The target is a DUF5753 domain-containing protein from Streptomyces.

Target sequence: MDRAKLPLFFQDFALIEAEAISRMCYEPLLIPGLLQTENYARALFSAHCPPLGEEMIDQNVEARLSRQKLLTRTPPVETCFIIGETALKSMAGSIEVVRGQLQHLLKQGEMRNIEIQVMPSDRGFHPGLNGPVVLMETMEHRQVGYIESQGVGLVITDPAQVSGFALRYGKLRTQALNAEDSAQLIERVAGDT

Starting binder sequence: MKQYAVKAYHYEGDEFKAMLSSRFATDDEDEIERRVEEMRKRGEEMFGDNFELKLEEAPLLHL

The predicted pose of the binder on its target:
């Protein structure tokens, strides 16, 4: 049965992401995949449960790195990231992997189309305690929300639901450190690592 | 072992509204069947009868 051809655009989250003109991400516990170094991503997939074989780890790392071409696309995508302070301090394999990852964040934050903010651990209760969220606007000006937990993902286009996520993201943005203070915190954590 | 996504696509008419996905790695055909059935139940809970399922090979994580 062919009810209607699925729009290629919505067949995969990565295809939606490739059509984005803006992408806002909140990640409380991990470095966002678009900002991960190869070594950080490999450490993450190496910790997967159930355990993955080396070839499957390689495949997932390569897929993740391939998505990162979004950050240097022409025309540019405006990307904003709010990263939990906890994510900066998580032991991803070794101290060297963590330090390299943090130094990579500092370099990426120098690009005009990448804004990196840190949510400090001392903010108490805030809307981000429910987990990560991604908000995107596509080239056709469609608003898309995405949430993911424990291997389950949900792409949402309902305007009321997306508006709710946007309101919560706005509150997170005001509670996070600004970009300059965030870079200073990342530098301090990298120095202490 | 292979990596899979089972996806539930919800449309209203021709307009795409939502997609629920579950990603997993397994060698076990019985696990694949269980995961598809779980997604069918989640799709019914979330979208009623108005969704289509698709199983495909896919990378494990997007975030």
């Amino acid at each position: 049965m062919d009810r209607a051809k699925l729009p290629l655009f919505f067949q995969d989250f990565a295809l939606i992401e490739a059509e984005a003109i803006s992408r806002m991400c909140y990640e409380p516990l991990l470095i966002p995949g678009l900002l991960q170094t190869e070594n950080y991503a490999r450490a993450l997939f190496s910790a997967h449960c159930p355990p993955l074989g080396e070839e499957m780890i390689d495949q997932n790392v390569e897929a993740r790195l391939s998505r990162q071409k979004l950050l240097t696309r022409t025309p540019p995508v405006e990307t904003c990231f709010i990263i939990g302070e906890t994510a900066l301090k998580s032991m991803a394999g070794s101290i060297e992997v963590v330090r390299g990852q943090l130094q990579h964040l500092l370099k990426q934050g120098e690009m005009r189309n990448i804004e990196i903010q840190v949510m400090p651990s001392d903010r108490g209760f805030h809307p981000g305690l429910n987990g990560p969220v991604v908000l995107m606007e596509t080239m056709e000006h469609r608003q898309v929300g995405y949430i993911e937990s424990q291997g389950v993902g949900l792409v949402i286009t309902d305007p009321a639901q997306v508006s709710g996520f946007a309101l919560r993201y706005g509150k997170l943005r005001t509670q996070a450190l600004n970009a300059e203070d965030s870079a200073q915190l990342i530098e301090r954590v990298a120095g202490d690592t | 072992m292979k990596q899979y996504a089972v996806k539930a696509y919800h449309y209203e008419g021709d307009e795409f509204k939502a997609m629920l996905s579950s990603r997993f790695a397994t060698d076990d055909e019985d696990e694949i069947e269980r995961r598809v059935e779980e997604m069918r139940k989640r799709g019914e809970e979330m979208f009623g009868d108005n969704f289509e399922l698709k199983l495909e090979e896919a990378p494990l994580l997007h975030l």

All structures and binding outcomes here are computational predictions, and none has been checked by experiment.

Problem: What does Asn50Gln, in a binder loop, do to the starting design?

Solution: It is predicted to be neutral. Asn50 only grazes the target's Arg3, and the longer glutamine finds no lasting partner. The binder's Lys7 also loses a hydrogen bond to the backbone of target Gln11. The starting sequence remains the working design.

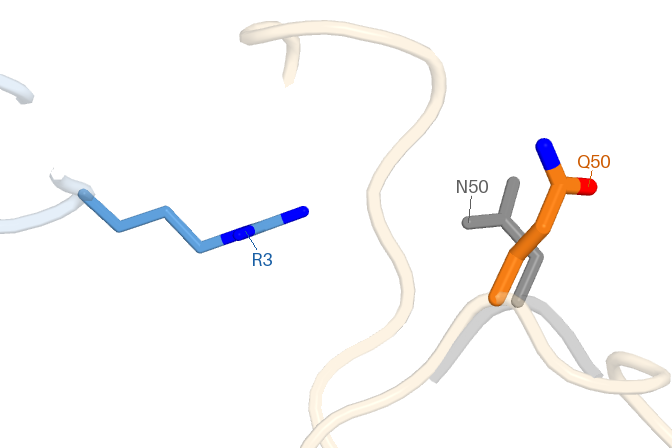
Asn50Gln near target Arg3, with the old side chain gray, the new one orange and target residues blue. Each close-up shows one of several predicted models, with close polar atoms joined by dashes; a bond that most other predictions lack is treated as absent in the text.

Problem: How do Leu20Ile in the binder's second strand and His62Tyr in its C-terminal tail fare together?

Solution: The score hardly moves, so neither is kept. Position 20 trades one hydrophobic neighbor on the target, Leu154, for another, Val152. Tyr62 retains the backbone hydrogen bond to target Arg67 and adds one to Arg64, an interaction that needs no particular side chain.

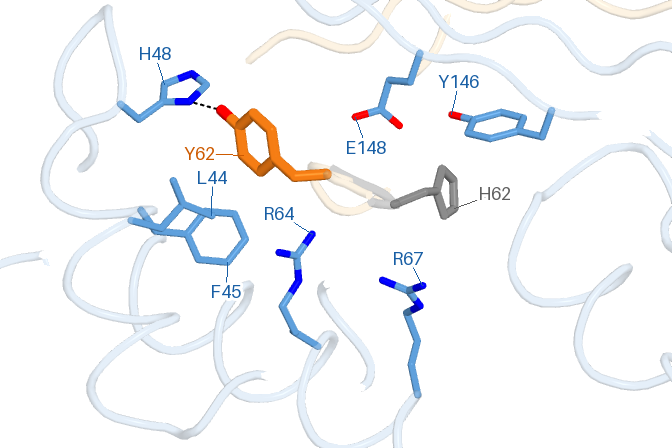
His62Tyr with target Phe45, His48, Arg64, Arg67, Tyr146 and Glu148.

Problem: What happens when the binder's terminal residue undergoes Leu63Thr?

Solution: The substitution is computed to be neutral and is set aside. The smaller threonine loses target Pro132 but still lies against Val134, Tyr146 and Glu148 and keeps the backbone hydrogen bond with Gly33. Leucine's full bulk seems unnecessary here.

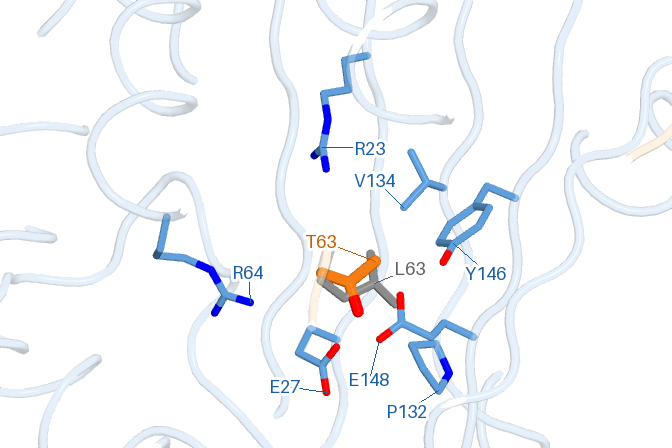
Leu63Thr among target Pro132, Val134, Tyr146 and Glu148.

Problem: How does Gln3Tyr, in the binder's first strand, compare with the working design?

Solution: It is predicted to weaken binding and is dropped. Gln3 rests against target Met56 and hydrogen-bonds to Asn60, whereas tyrosine contacts Leu52 and Met56 without that bond. The binder's Tyr11 and Phe16 gain contacts with target Gln11, but its Met1, Lys7 and Arg23 lose theirs with target Met56, Gln11 and Asp12, respectively. The bulky ring may shift how the binder sits.

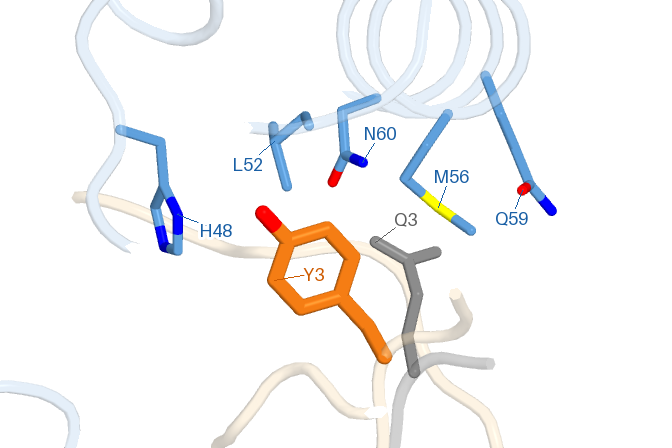
Gln3Tyr beside target Leu52, Met56 and Asn60.

Problem: What follows from making Leu61Asp and His62Gly together in the binder's tail?

Solution: The pair is predicted to strengthen binding and enters the working design. Leu61 only skims target Arg64 and Glu148, while the negatively charged Asp61 forms salt bridges with Arg64 and Arg67. Gly62 preserves the backbone hydrogen bond to Arg67. Charge pairing plausibly outweighs contacts lost by the binder's Lys7, Arg23 and Glu52, though the round cannot separate the two substitutions.

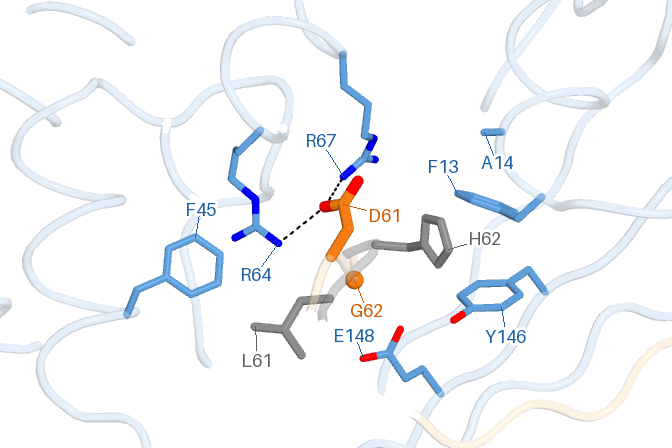
Leu61Asp and His62Gly near target Arg64, Arg67 and Glu148.

Problem: Back in the binder's first strand, what is the effect of Gln3Ser?

Solution: The prediction is neutral, and glutamine stays. Serine scarcely reaches target Met56 and Asn60, while the binder's Met1 picks up target Leu52. Since the Asn60 hydrogen bond can go at little cost, tyrosine's earlier penalty more likely came from its bulk.

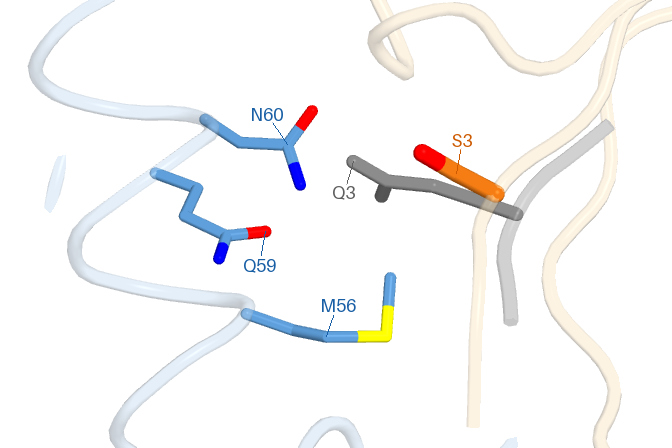
Gln3Ser with target Met56, Gln59 and Asn60.

Problem: Does reversing a charge in that strand with Lys2Glu matter?

Solution: By the score it makes little difference, and it is not adopted. Either side chain merely brushes target Met56, so neither charge has a partner across the interface. A close approach between like charges, binder Glu56 and target Asp12, disappears without evident benefit.

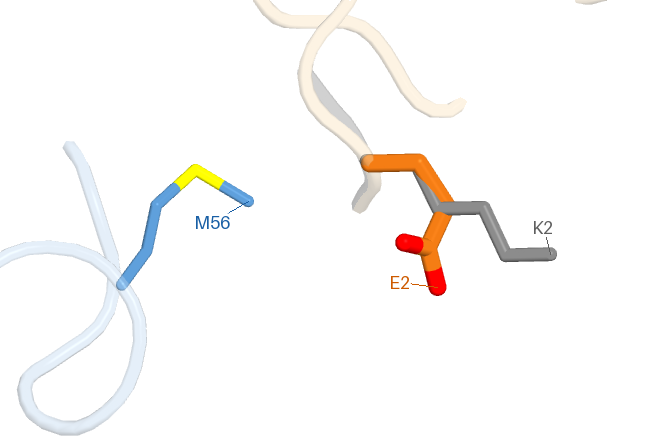
Lys2Glu next to target Met56.

Problem: What do Met19Trp and Leu20Ser do in the binder's second strand?

Solution: They are predicted to diminish binding sharply and are discarded. Trp19 keeps methionine's backbone pairing and side-chain contact with target Val155, adds contacts with Asp12 and Phe13, and hydrogen-bonds to the Phe10 backbone. Ser20 exchanges leucine's hydrophobic contact with target Leu154 for a hydrogen bond to the Gly153 backbone. The binder's Phe16 also leaves target Val155. Crowding by tryptophan or lost nonpolar surface at position 20 could be responsible.

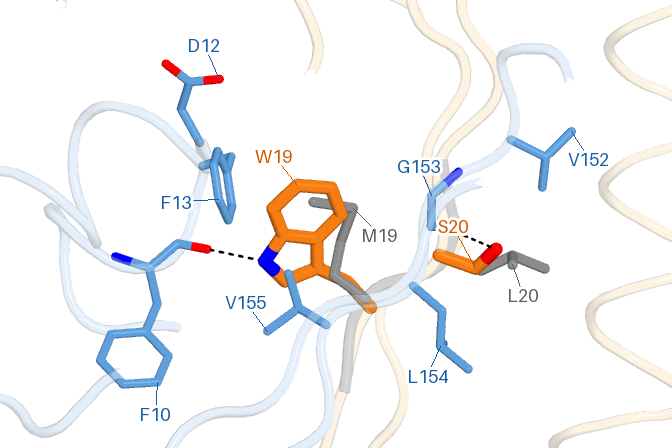
Met19Trp and Leu20Ser with target Phe10, Asp12, Phe13, Gly153, Leu154 and Val155.

Problem: Further along the same strand, how does Ser21Val fare?

Solution: It is predicted to be beneficial and is carried forward. Both residues pair backbone to backbone with target Gly153, but valine also packs against it. Glycine leaves room for a neighbor's side chain, and β-branched valine favors strand geometry. Both effects may help offset the loss of binder Arg23's backbone bond to target Gly151 and binder Lys7's salt bridge to target Asp12.

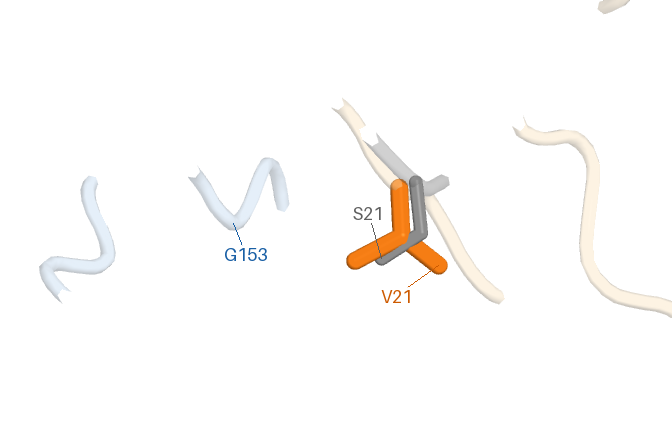
Ser21Val opposite target Gly153.

Problem: What about the neighboring substitution, Ser22Glu?

Solution: It is computed to be neutral, leaving the working design as it is. Serine sits at the fringe of target Gly151 and Val152, and the longer glutamate settles against Val152 without forming a salt bridge. Binder Asp61 gains contact with target Ala63, while binder Met1 loses target Met56.

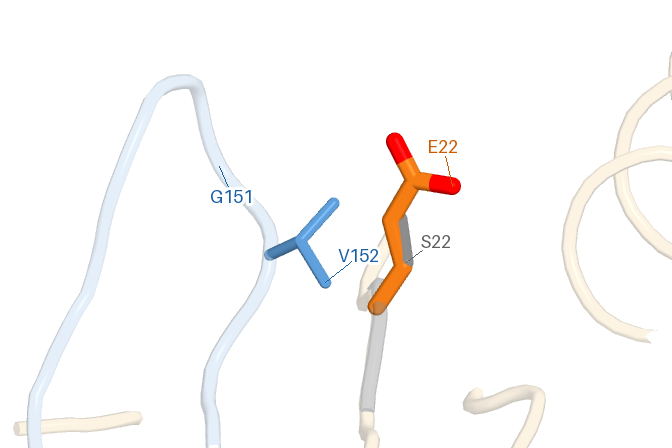
Ser22Glu near target Gly151 and Val152.

Problem: What comes of combining Met1Leu at the binder's N-terminus, Glu52Tyr in its third strand and Leu63Trp in its tail?

Solution: The combination is about level by the score and is not retained. Leu1 touches target Pro50 and Met56, as methionine does. Tyr52 gives up a salt bridge with target Arg3 but lies against Arg3 and Leu6. Leu63 by now sits on target Phe13 and Tyr146; tryptophan extends this to Val134 and Met136 but loses a backbone hydrogen bond to Arg67. Added packing and lost polar contacts may cancel.

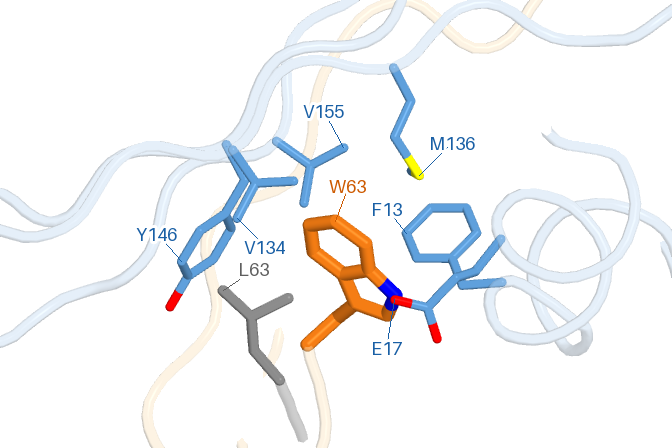
Leu63Trp with target Phe13, Val134, Met136 and Tyr146, the old binder laid onto the new pose.

Problem: How does Arg42Tyr, in the binder's helix, affect the design?

Solution: Predicted binding is essentially unchanged, so arginine stays. The ring turns a glancing contact with target Val152 into proper packing. As with Ser22Glu, covering this valine seems to earn little by itself.

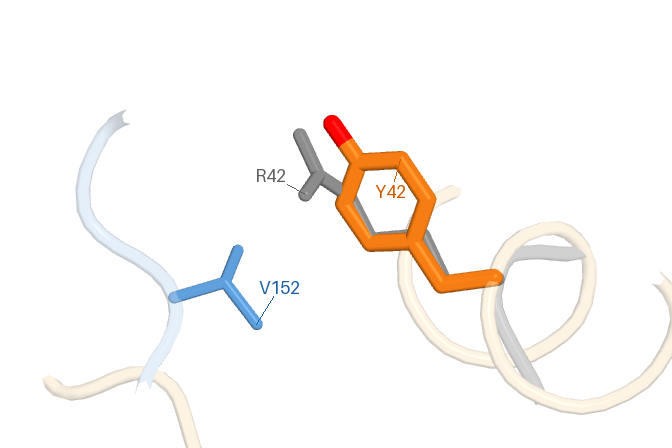
Arg42Tyr beside target Val152.

Problem: What happens when Ser22Glu returns alongside Pro59Asn and Leu63Pro in the binder's tail?

Solution: The set is predicted to boost binding, and all three join the working design. Glu22 again meets target Val152, and Asn59, like proline, only skirts target Asn60 and Ala63. Pro63 stays on target Phe13 and Tyr146, while the backbone bond to Arg67 passes from binder position 63 to Gly62. Binder Asp61 gains target Ala63. Because Ser22Glu alone was neutral, the tail substitutions probably contribute, perhaps by changing where the chain bends.

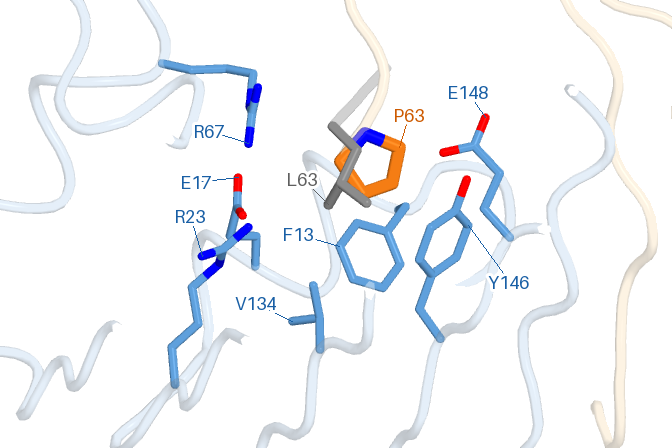
Leu63Pro with target Phe13, Arg67 and Tyr146.

Problem: How do Met19Phe in the binder's second strand and Gly62Asp in its tail compare with the working design?

Solution: Together they are predicted to be neutral, and neither is kept. Phe19 maintains the pairing with target Val155 and adds contacts with Gln11 and Asp12, so an aromatic ring appears tolerable here. Asp62 keeps the backbone bond to target Arg67 and gains a salt bridge with Arg64, but it also approaches the negatively charged Glu148. Attraction and repulsion may balance.

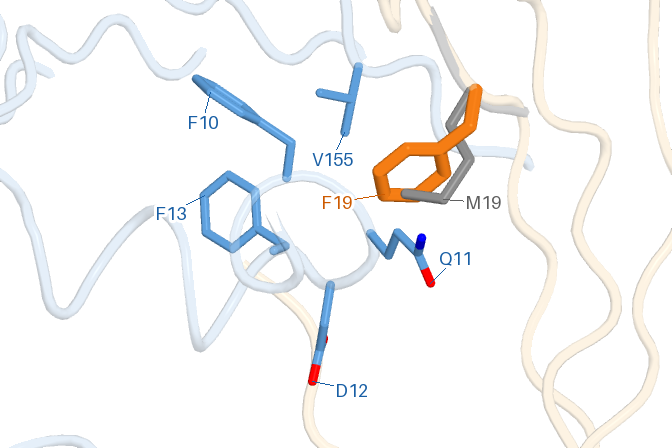
Met19Phe among target Phe10, Gln11, Asp12, Phe13 and Val155.

Problem: What is the result of Glu15Asp and Ala18Ser in the binder's second strand, with Met39Phe in its helix?

Solution: The trio is computed to be unfavorable and is rejected. Position 15 has no consistent partner either way, and Phe39 loses methionine's faint contact with target Val152. Ala18 nestles against target Ile156, which the polar serine only grazes. Losing that nonpolar fit is a plausible cause, although the other substitutions could affect the binder's own fold.

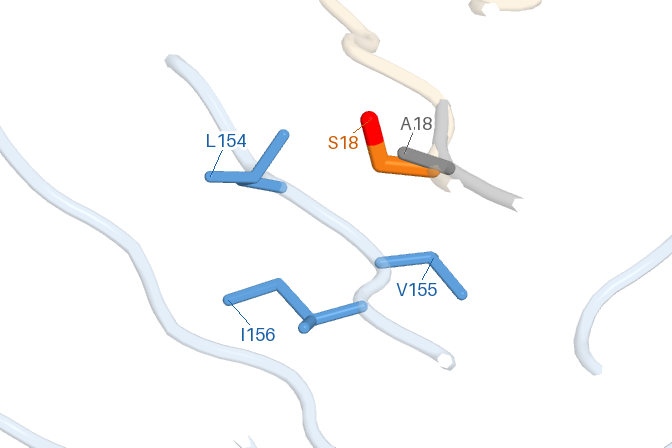
Ala18Ser near target Leu154, Val155 and Ile156.

Problem: How does the binder fare with Met1Tyr at its N-terminus, Lys7Gln in its first strand and Pro63Val in its tail?

Solution: This variant is inferior by the score, and the working design stands. Tyr1 keeps target Pro50 and Met56, and Val63 keeps Phe13 and Tyr146. Gln7 loses lysine's hydrogen bond to the target Gln11 backbone, and binder Gly62 loses its bond to target Arg67. The Lys7 bond has vanished before without penalty, so a disturbed tail may matter more, but the contacts do not settle the cause.

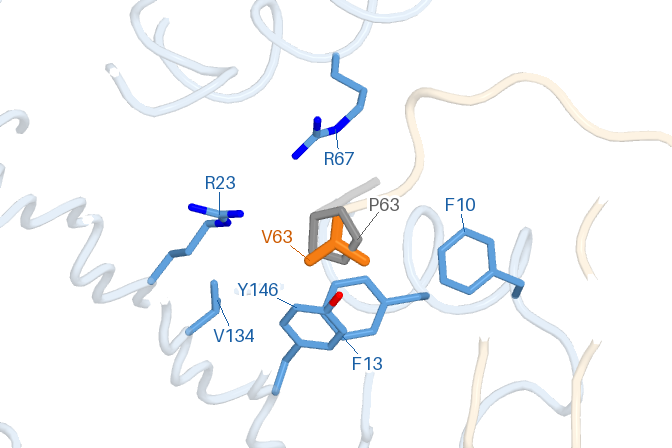
Pro63Val with target Phe13, Arg67 and Tyr146.

The best design overall carries Ser21Val, Ser22Glu, Pro59Asn, Leu61Asp, His62Gly and Leu63Pro. It is far superior to the start by the score, and its interface is predicted with confidence.

Final binder sequence: MKQYAVKAYHYEGDEFKAMLVERFATDDEDEIERRVEEMRKRGEEMFGDNFELKLEEANLDGP

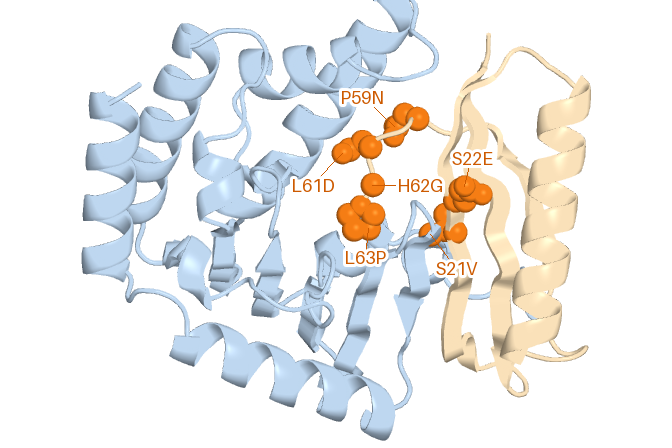
The final complex, with the target pale blue, the binder pale orange and side chains that differ from the start as orange spheres.

The predictions favor a binder strand that pairs with the target from Gly153 to Thr157, using the backbone of binder positions 17, 19 and 21. Its side chains are best kept nonpolar: Phe16 and Met19 against target Val155, a small Ala18 against Ile156, Leu20 against Leu154, and valine at 21 over Gly153.

They also favor a tail with Leu60 against target His48, Leu52 and Asn60, and an acidic residue at 61 facing Arg64 and Arg67. Binder position 62 can hold target Arg67 through its backbone, so glycine suffices. Position 63 accepts varied side chains, with proline against target Phe13 and Tyr146 in the best design.

The models argue against tyrosine at binder position 3 and, most strongly, against tryptophan at 19 combined with serine at 20. Serine at 18 and the replacement of Pro63 with valine are suspect, though neither was tested alone. Extra contact with target Val152, or an additional acid near Glu148, brings no clear predicted gain.